A methionine sits in a loop of our target, between an isoleucine and a glycine, and both chains of our starting antibody reach toward it. The target is a RING-type E3 ubiquitin transferase from a flatworm (Platyhelminthes), possibly just one domain of it, and the binder is an antibody Fv. Every structure and binding outcome here is a computational prediction, and none has been measured.

Here is the target: MTAEQVSAIEDAMGFDDAPEDFCDPIMGEIMEDPVRLPTSNKILDRKTIYRHLLSDPKDPFNRQPLEMSMVIPETELKEKIQAWITAKRAERSQGGEPSTSQSK

And here is the starting design: VH: EVQLVESGAEVKKPGSSVKVSCMASGGSISDYGFSWVRQAPGQGLEWMGGILPILGLTNYAQKFQGRVTITADASTSTVYMELSSLRSEDTAVYYCARGRRILSGDSITFVMDVWGQGTTVTVSS VL: QSALTQPASLSGSPGQSITISCSGSSSSRVGRRPVSWYQQHPGKAPKLIIYDNSKRASGVSDRLSGSKSGTTASLTISGLQAEDEADYYCSSWFGGIRHVFGGGTKLTVL

Backbone model:
């Protein structure tokens, strides 16, 4: 992932601003490559579950046996996340108006 | 039984960096999250960021993004926090805390159940 | 704002019960999450006392109890004693590892 991609994701991740279902439930970052675990039906980032399974070959939510080959790409969610990031980047590139009133 | 032992106090000049260590004595850092939390004099607790050492993945509070780096070395059971471009308002006690993994409803979170003694970092000219 | 709001200070007499509130904003996702409570005596590190809204950490007196209703969590200390004089912080989480603290409440026992 390029430095520009990382920066754009971090810029879009204002932690009150991101939809909860766009964020990795363990690490809290906006997901780059969301995958679904068929064992628990939970969605998290591929990098998170990949690294978990290297250490513990079980679903982190219900401890059922799980292999990396079993995870299911969440293509529609990935597209929704990317569209949201792109919109947030466009908003900030205009010198985006700060959140007013209740932001604070 | 588990103790988190932090490195000693530091006096730093503005513009420099500091790296604080946090060694977990009496146990592996696997299965735990680790957080860095600071407290300026007379102020409250402020979460800076955290790491899951076995994953090698981090999350940083937006305020510190770009200035803080958290790392872990499993072979020495040690977690590190480096804060760069120091300013006087970075004068604070820096705590490391071990996050015990819990399942809360359908989510996983980490409750900070063991804390280091704190490392005082003073930034002055 | 994802801030958790606590009263800055409270006081009570020995033997009384007191309740410390921790309110999340209705617009904050952190406000809807379970809350933990930490106790900090002067010069000491924080200590976990309550987690997951109401579960006591190991070794914590049953005089301390927690609850949550809507976006407001409460820490209740019954039978107030001098040793309860401390700063109390609520905390919640966003995305698992990511945490936020309330501003803290200084509890004085008179």

Numbering runs sequentially along each chain. Binder residues are marked VH or VL, and unmarked residues belong to the target.

Our methionine is M27. At the start, VH L52, VH L57 and VL I97 rest against it, while VH N59 and VL G95 hydrogen-bond to its backbone. CDR-H2 also covers the helix bearing R51, H52 and S55, CDR-H3 reaches K42, P60 and F61, and arginines in CDR-L1 meet A18 and E20.

The first trial is VH L52V/I108T, and the modelled interface is essentially unchanged. In CDR-H2, the shorter valine gives up the leucine's contact with M27. In CDR-H3, the isoleucine lies against I26, P60 and F61, whereas threonine keeps only I26. The contacts don't explain why these losses cost so little. We stay with the starting design.

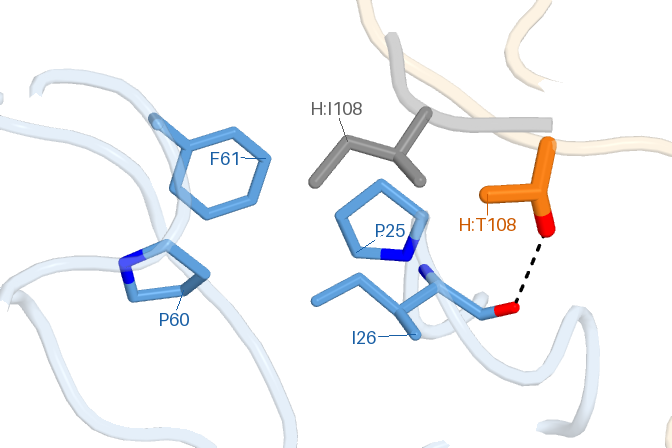
VH I108T beside P25, I26, P60 and F61, with the old side chain gray, the new one orange and target residues blue. Here and below, any dashes link polar atoms that lie close in one sampled model; only those that persist from model to model count as bonds in the text.

With VH T58H and VL G96R, the modelled interface deteriorates. The original residues, in CDR-H2 and CDR-L3, only graze the target, VH T58 at M27 and E29 and VL G96 at P25 and I26. The variant cannot be placed reliably. Larger side chains may crowd this loop, though we can't say which is responsible.

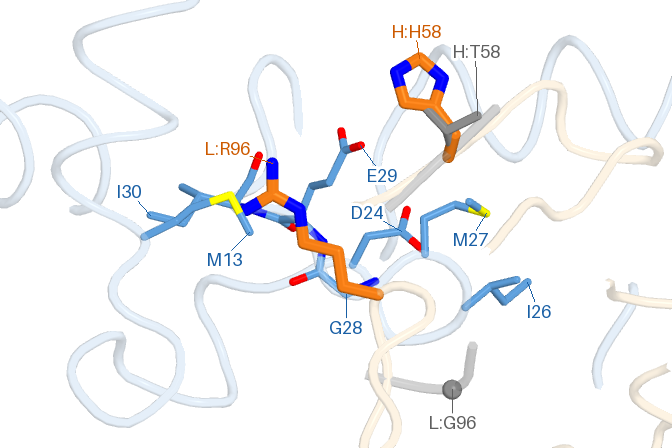
VL G96R and VH T58H, laid onto the earlier design's pose, near I26, M27, G28 and E29.

Next comes VH L57T/I108Q, which also makes the modelled interface deteriorate. VH L57 in CDR-H2 lies against M27 and R51, and VH I108 against I26, P60 and F61. The variant's position is too uncertain to read, but putting polar groups on largely greasy surfaces is a plausible cost.

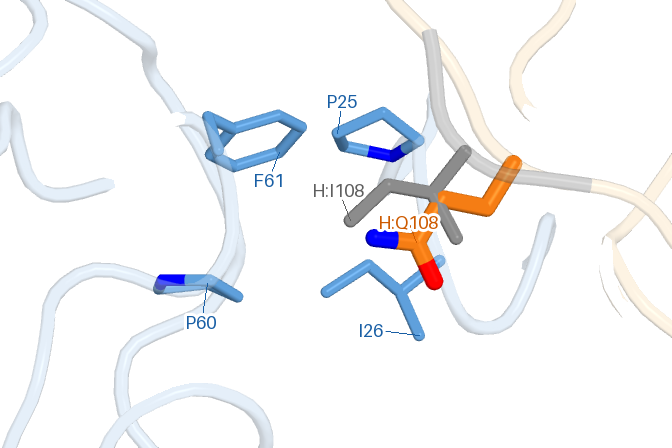
VH I108Q with P25, I26, P60 and F61.

We try VH L57V/L103V, and the modelled interface improves. VH V57 keeps M27 and lets go of R51, while VH V103 in CDR-H3 settles against F61, which the leucine only brushed. The pose shifts: VH I54 gains a backbone hydrogen bond to S55, and VH L52 and VH N59 loosen their hold on M27. Compact hydrophobic side chains may let the loops seat better, although the credit belongs to the pair. This becomes the best design so far, and we build on it.

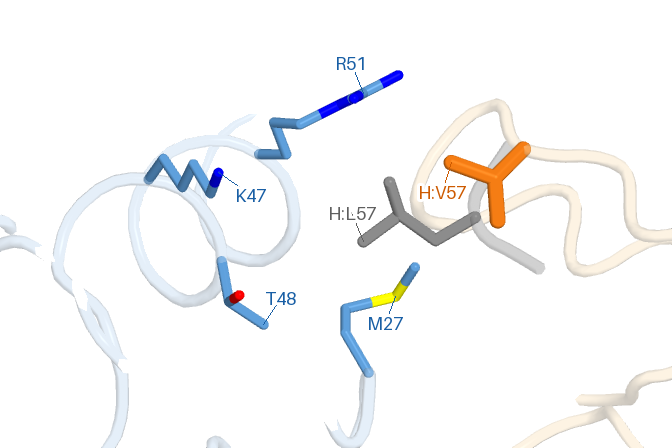
VH L57V with M27, K47, T48 and R51.

Under VH G105H and VL R32K, the modelled interface deteriorates sharply. VH position 105, in CDR-H3, only skims K42 as either residue. In CDR-L1, VL R32 forms a salt bridge with E20, but lysine finds no lasting partner. Arginine's reach and broad charged tip may matter here, or histidine may strain a loop shaped by glycine.

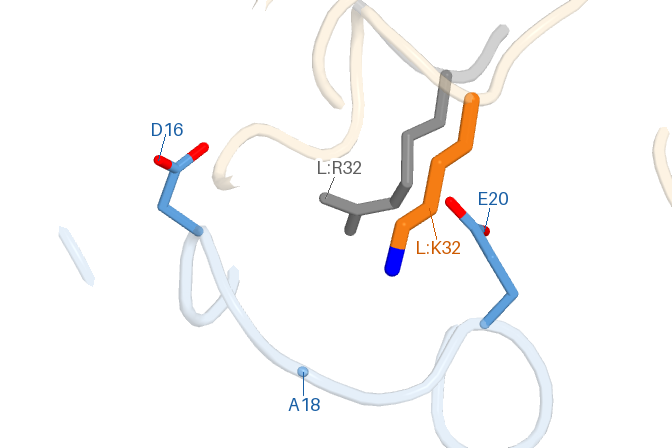
VL R32K near D16, A18 and E20.

For VH V103Y/I108Q, the result is a large deterioration of the modelled interface. The tyrosine leaves F61 and scarcely reaches P60. The glutamine contacts P25 and hydrogen-bonds to its backbone, but abandons the isoleucine's packing with I26, P60 and F61. The bond from VH I54 to S55 goes too. A new salt bridge from VL R98 to E29 apparently cannot make up for uncovering the hydrophobic patch.

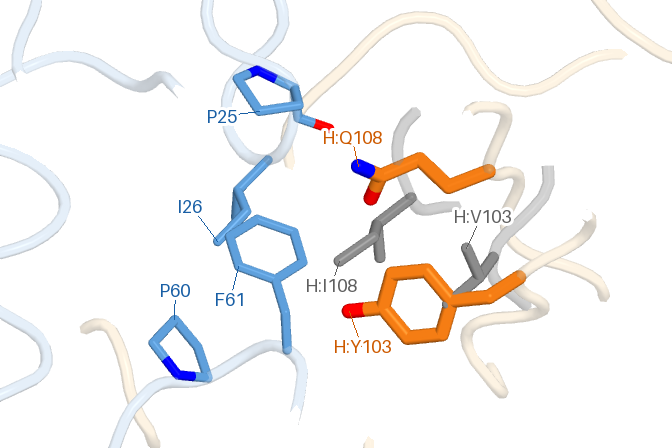
VH I108Q and VH V103Y with P25, I26, P60 and F61, the old binder laid onto the new pose.

Now take VH R101T with VL R98W: the modelled interface deteriorates badly. In the best design so far, VH R101 in CDR-H3 is only loosely near H52, P60 and R63, and VL R98 in CDR-L3 has no consistent partner. No dependable pose emerges, and such faint contacts leave the drop unexplained.

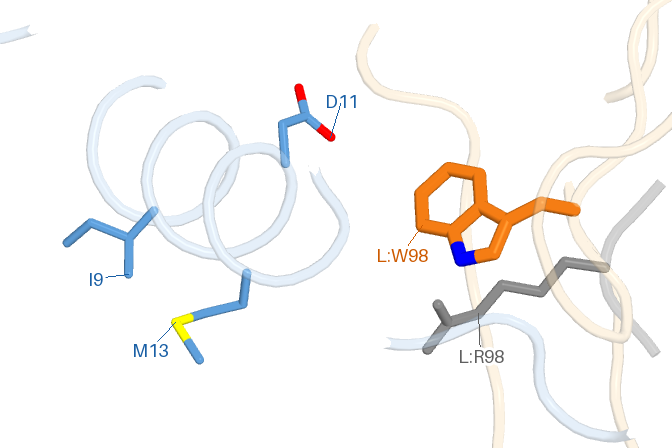
VL R98W near I9, D11 and M13.

The pairing of VH I108H and VL R29Y brings a steep deterioration in the modelled interface. VH I108 covers I26, P60 and F61, while VL R29 in CDR-L1 lies along E20 and C23 and hydrogen-bonds to the backbone of G28. We have no trustworthy placement for the variant. Rigid rings may fit poorly in these spaces, and tyrosine also removes a positive charge beside an acidic stretch.

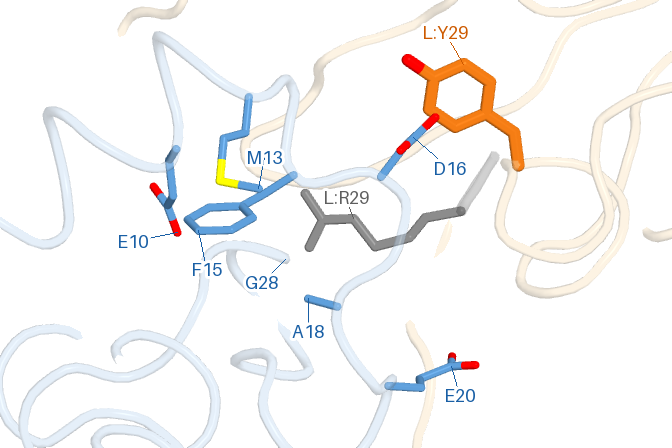
VL R29Y among E10, D16, A18, E20 and G28.

When we make VH D106S/I108V, the modelled interface deteriorates greatly. VH D106 in CDR-H3 pairs with K42, and serine has no charge to sustain that salt bridge. Valine trims the side chain facing I26, P60 and F61. With no convincing pose, we can't separate the two effects.

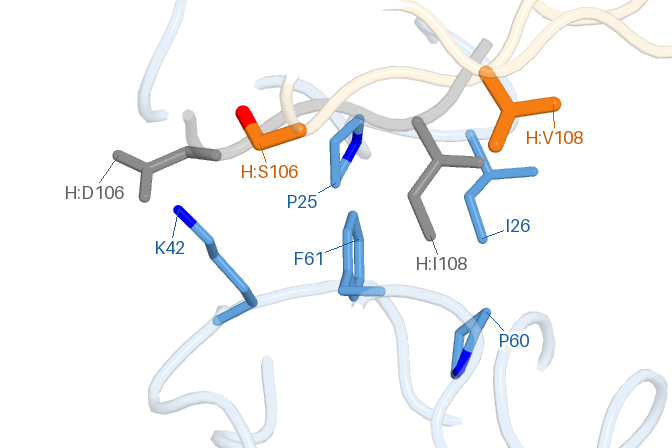
VH I108V and VH D106S with P25, I26, K42, P60 and F61.

Then comes VL S28W/G95L, and the modelled interface deteriorates. VL S28 in CDR-L1 has no regular contact, but tryptophan spreads over D16, D17, A18 and E20 and hydrogen-bonds to the D16 backbone. In CDR-L3, leucine presses on E10, M13 and G28, where glycine lightly skirts I26 to G28. Meanwhile VL R33 loses its salt bridge to E20, and VL R29 leaves C23. The added bulk seems to displace better-matched interactions.

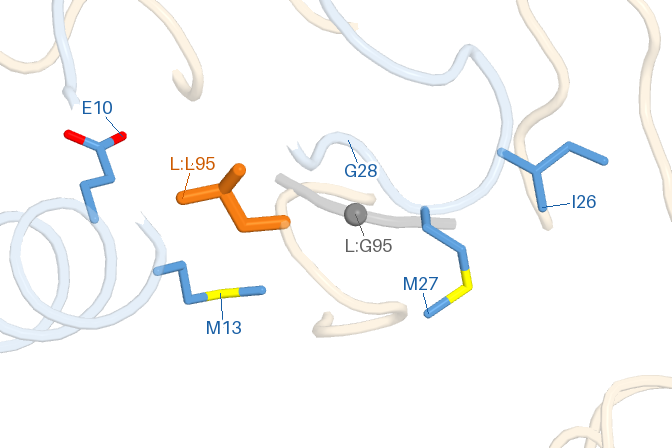
VL G95L with E10, M13, I26, M27 and G28.

With VH R101L and VL H99F, the modelled interface improves. The arginine hovers near H52, P60 and R63, whereas leucine sits against F61, plausibly a better match than a positive charge close to R63. VL position 99, in CDR-L3, has no stable target contact either way, so any effect is probably indirect. Framework residue VH W47 picks up M1, and VH I108 trades I26 and P60 for P25. At K42, a backbone hydrogen bond from VH G105 replaces the VH D106 salt bridge. We carry both substitutions forward.

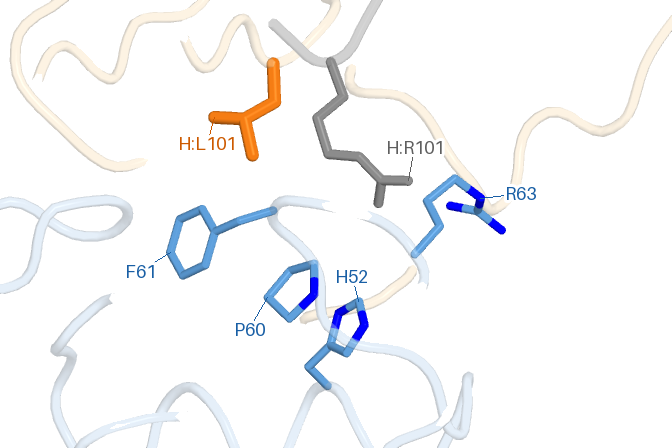
VH R101L with H52, P60, F61 and R63.

Combine VH L55I with VL G95H, and the modelled interface deteriorates severely. VH L55 in CDR-H2 nestles against T48, R51 and H52, and VL G95 passes lightly by M13 and the M27 loop. The variant finds no reliable pose. Isoleucine's earlier branch may not suit the helix, or histidine may lack room.

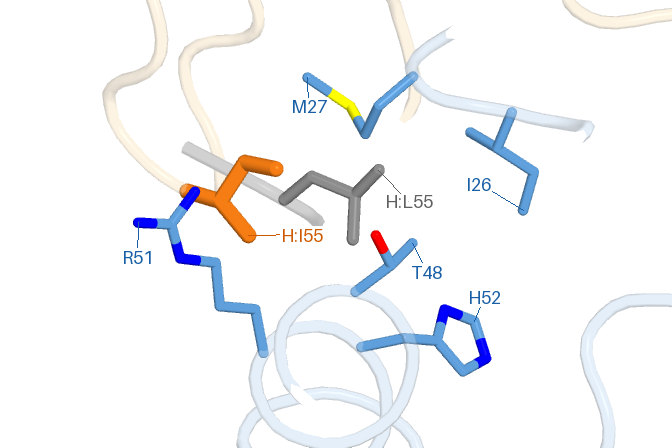
VH L55I with I26, M27, T48, R51 and H52.

At the same positions, VH L55F with VL G95T gives another major deterioration of the modelled interface. Again the placement is uncertain. An aromatic ring may overfill the leucine's spot on the helix, and even threonine may be too much beside the M27 loop. Since both positions change each time, either could be the cause.

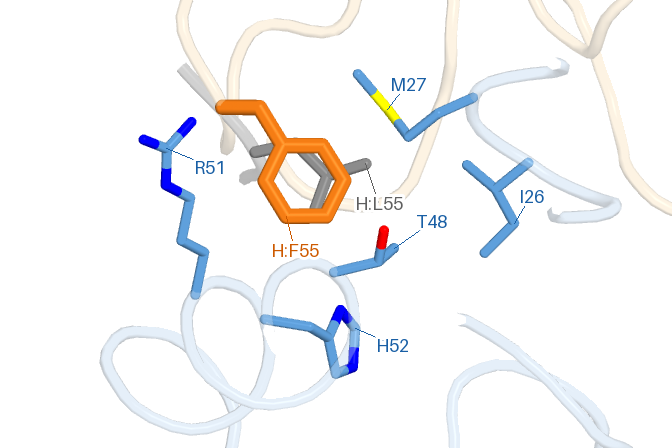
VH L55F with I26, M27, T48, R51 and H52.

VH I54K with VL F94L leaves the modelled interface about where it was. In CDR-H2, lysine keeps the isoleucine's contact with H52 and exchanges S55 for a salt bridge with D56. In CDR-L3, VL F94 lies on M1, V6 and I9, but leucine merely brushes M13, M27 and G28. VL S28 also loses a hydrogen bond to E10, while VL R98 gains one to the M27 backbone. Gains and losses may cancel, and we keep neither substitution.

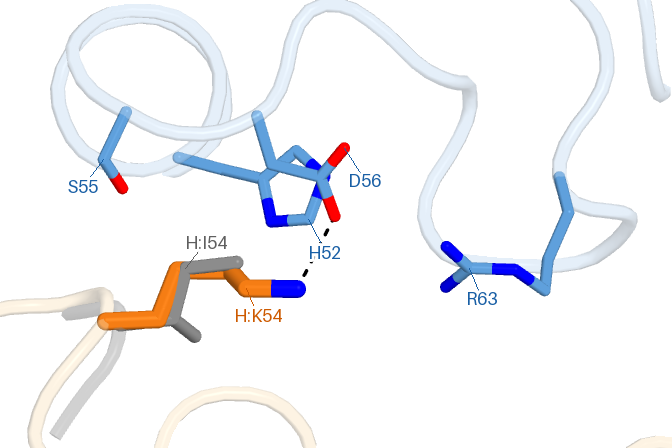
VH I54K with H52, S55, D56 and R63.

We turn to VH I108V with VL W93F, and the modelled interface improves. Valine keeps P25 and F61 while releasing K42. In CDR-L3, tryptophan rests on I26, and phenylalanine only skims P25 and I26. Elsewhere, VL R29 gains A18 and VL R98 gains I9, so the smaller residues may allow closer seating. The same valine fared badly alongside VH D106S in an earlier design, which suggests that its effect depends on its company. This is now the best design so far.

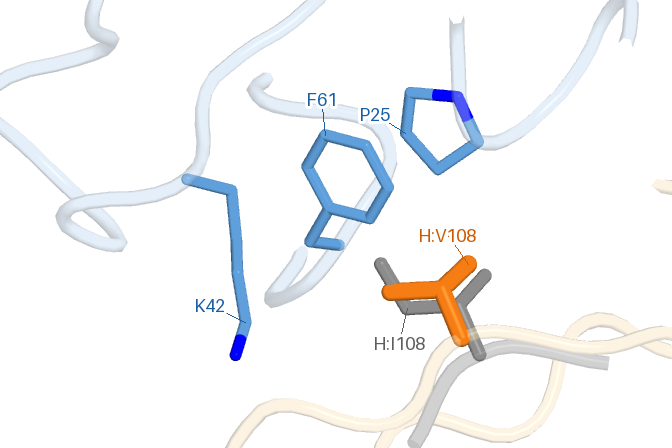
VH I108V with P25, K42 and F61.

From there, VH L52F with VL G95F makes the modelled interface deteriorate markedly. VH L52 by now only grazes I26, and VL G95 sits lightly beside I26, M27 and G28. The variant has no credible pose. A light contact need not mean spare room, and these rings may well crowd the loop.

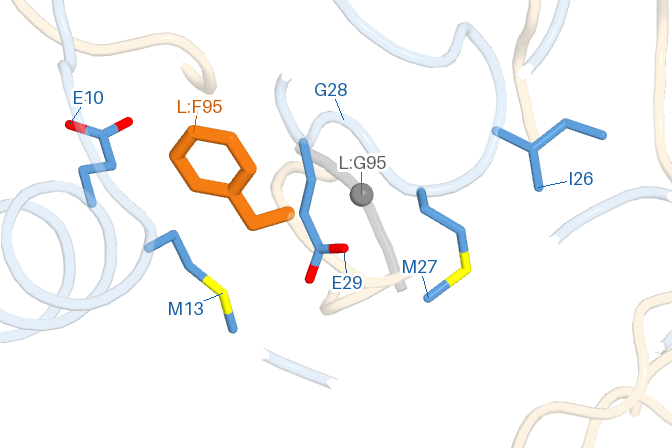
VL G95F among E10, M13, I26, M27, G28 and E29.

After VL R32F/G95R, the modelled interface deteriorates heavily. VL R32 hydrogen-bonds to the backbone of A18, which a phenylalanine side chain cannot do, and arginine adds length where glycine skirts the M27 loop. The pose is unresolved. Every replacement of VL G95 has accompanied a loss, hinting that space or backbone flexibility matters there, though none was tried alone.

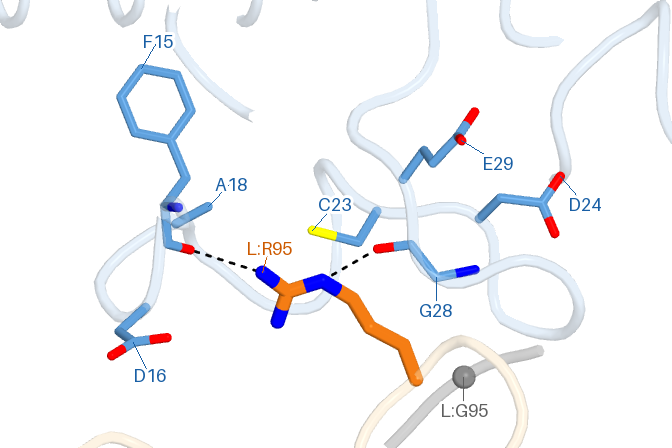
VL G95R near D16, A18, C23, D24, G28 and E29.

With VH D31E and VL R98N, the modelled interface deteriorates. In CDR-H1, glutamate keeps the aspartate's salt bridge to R63 and no longer sits close to the like-charged D56, which looks harmless. But asparagine only brushes I9 and M13, where arginine leans on I9. VL R29 also loses A18, although VL V100 gains V6. The VL change is the likelier cost, but it isn't isolated.

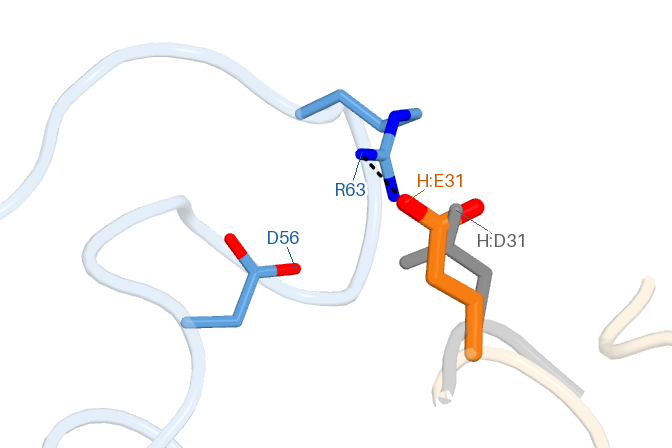
VH D31E with D56 and R63.

The best design overall therefore carries VH L57V/R101L/L103V/I108V and VL W93F/H99F. Its modelled interface is confidently predicted and greatly improved over the start.

Here is its sequence: VH: EVQLVESGAEVKKPGSSVKVSCMASGGSISDYGFSWVRQAPGQGLEWMGGILPILGVTNYAQKFQGRVTITADASTSTVYMELSSLRSEDTAVYYCARGRLIVSGDSVTFVMDVWGQGTTVTVSS VL: QSALTQPASLSGSPGQSITISCSGSSSSRVGRRPVSWYQQHPGKAPKLIIYDNSKRASGVSDRLSGSKSGTTASLTISGLQAEDEADYYCSSFFGGIRFVFGGGTKLTVL

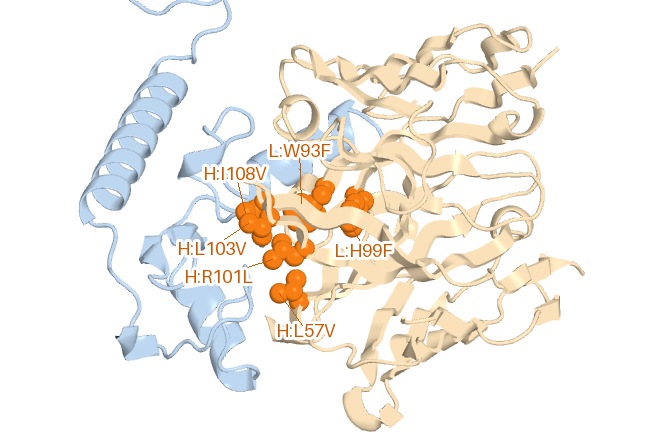
The whole final complex, with the target pale blue, the binder pale orange and side chains that differ from the start as orange spheres.

So what does this target want? Remembering that every substitution came with a partner, we can say that the predictions favor modest aliphatic side chains around F61 and P25, supplied by VH L101, VH V103 and VH V108. They favor a compact hydrophobic residue on M27, as with VH V57, and leucine at VH 55 against R51 and H52, with VH I54 alongside. They also favor glycines at VL 95 and VL 96 beside the M27 loop, where VL G96 bonds backbone to backbone.

Around that core, the predictions favor keeping VL R29, VL R32 and VL R33 along the acidic stretch from E10 to E20. VL F94 and VL R98 cover the hydrophobic residues at the target's N-terminal end, VH D31 answers R63, and the backbone of VH G105 meets K42. What they discourage is bulk beside the M27 loop, glutamine or histidine at VH 108, and giving up the CDR-L1 arginines. On this surface, smaller side chains that fit tend to fare better in the models than larger ones that touch more.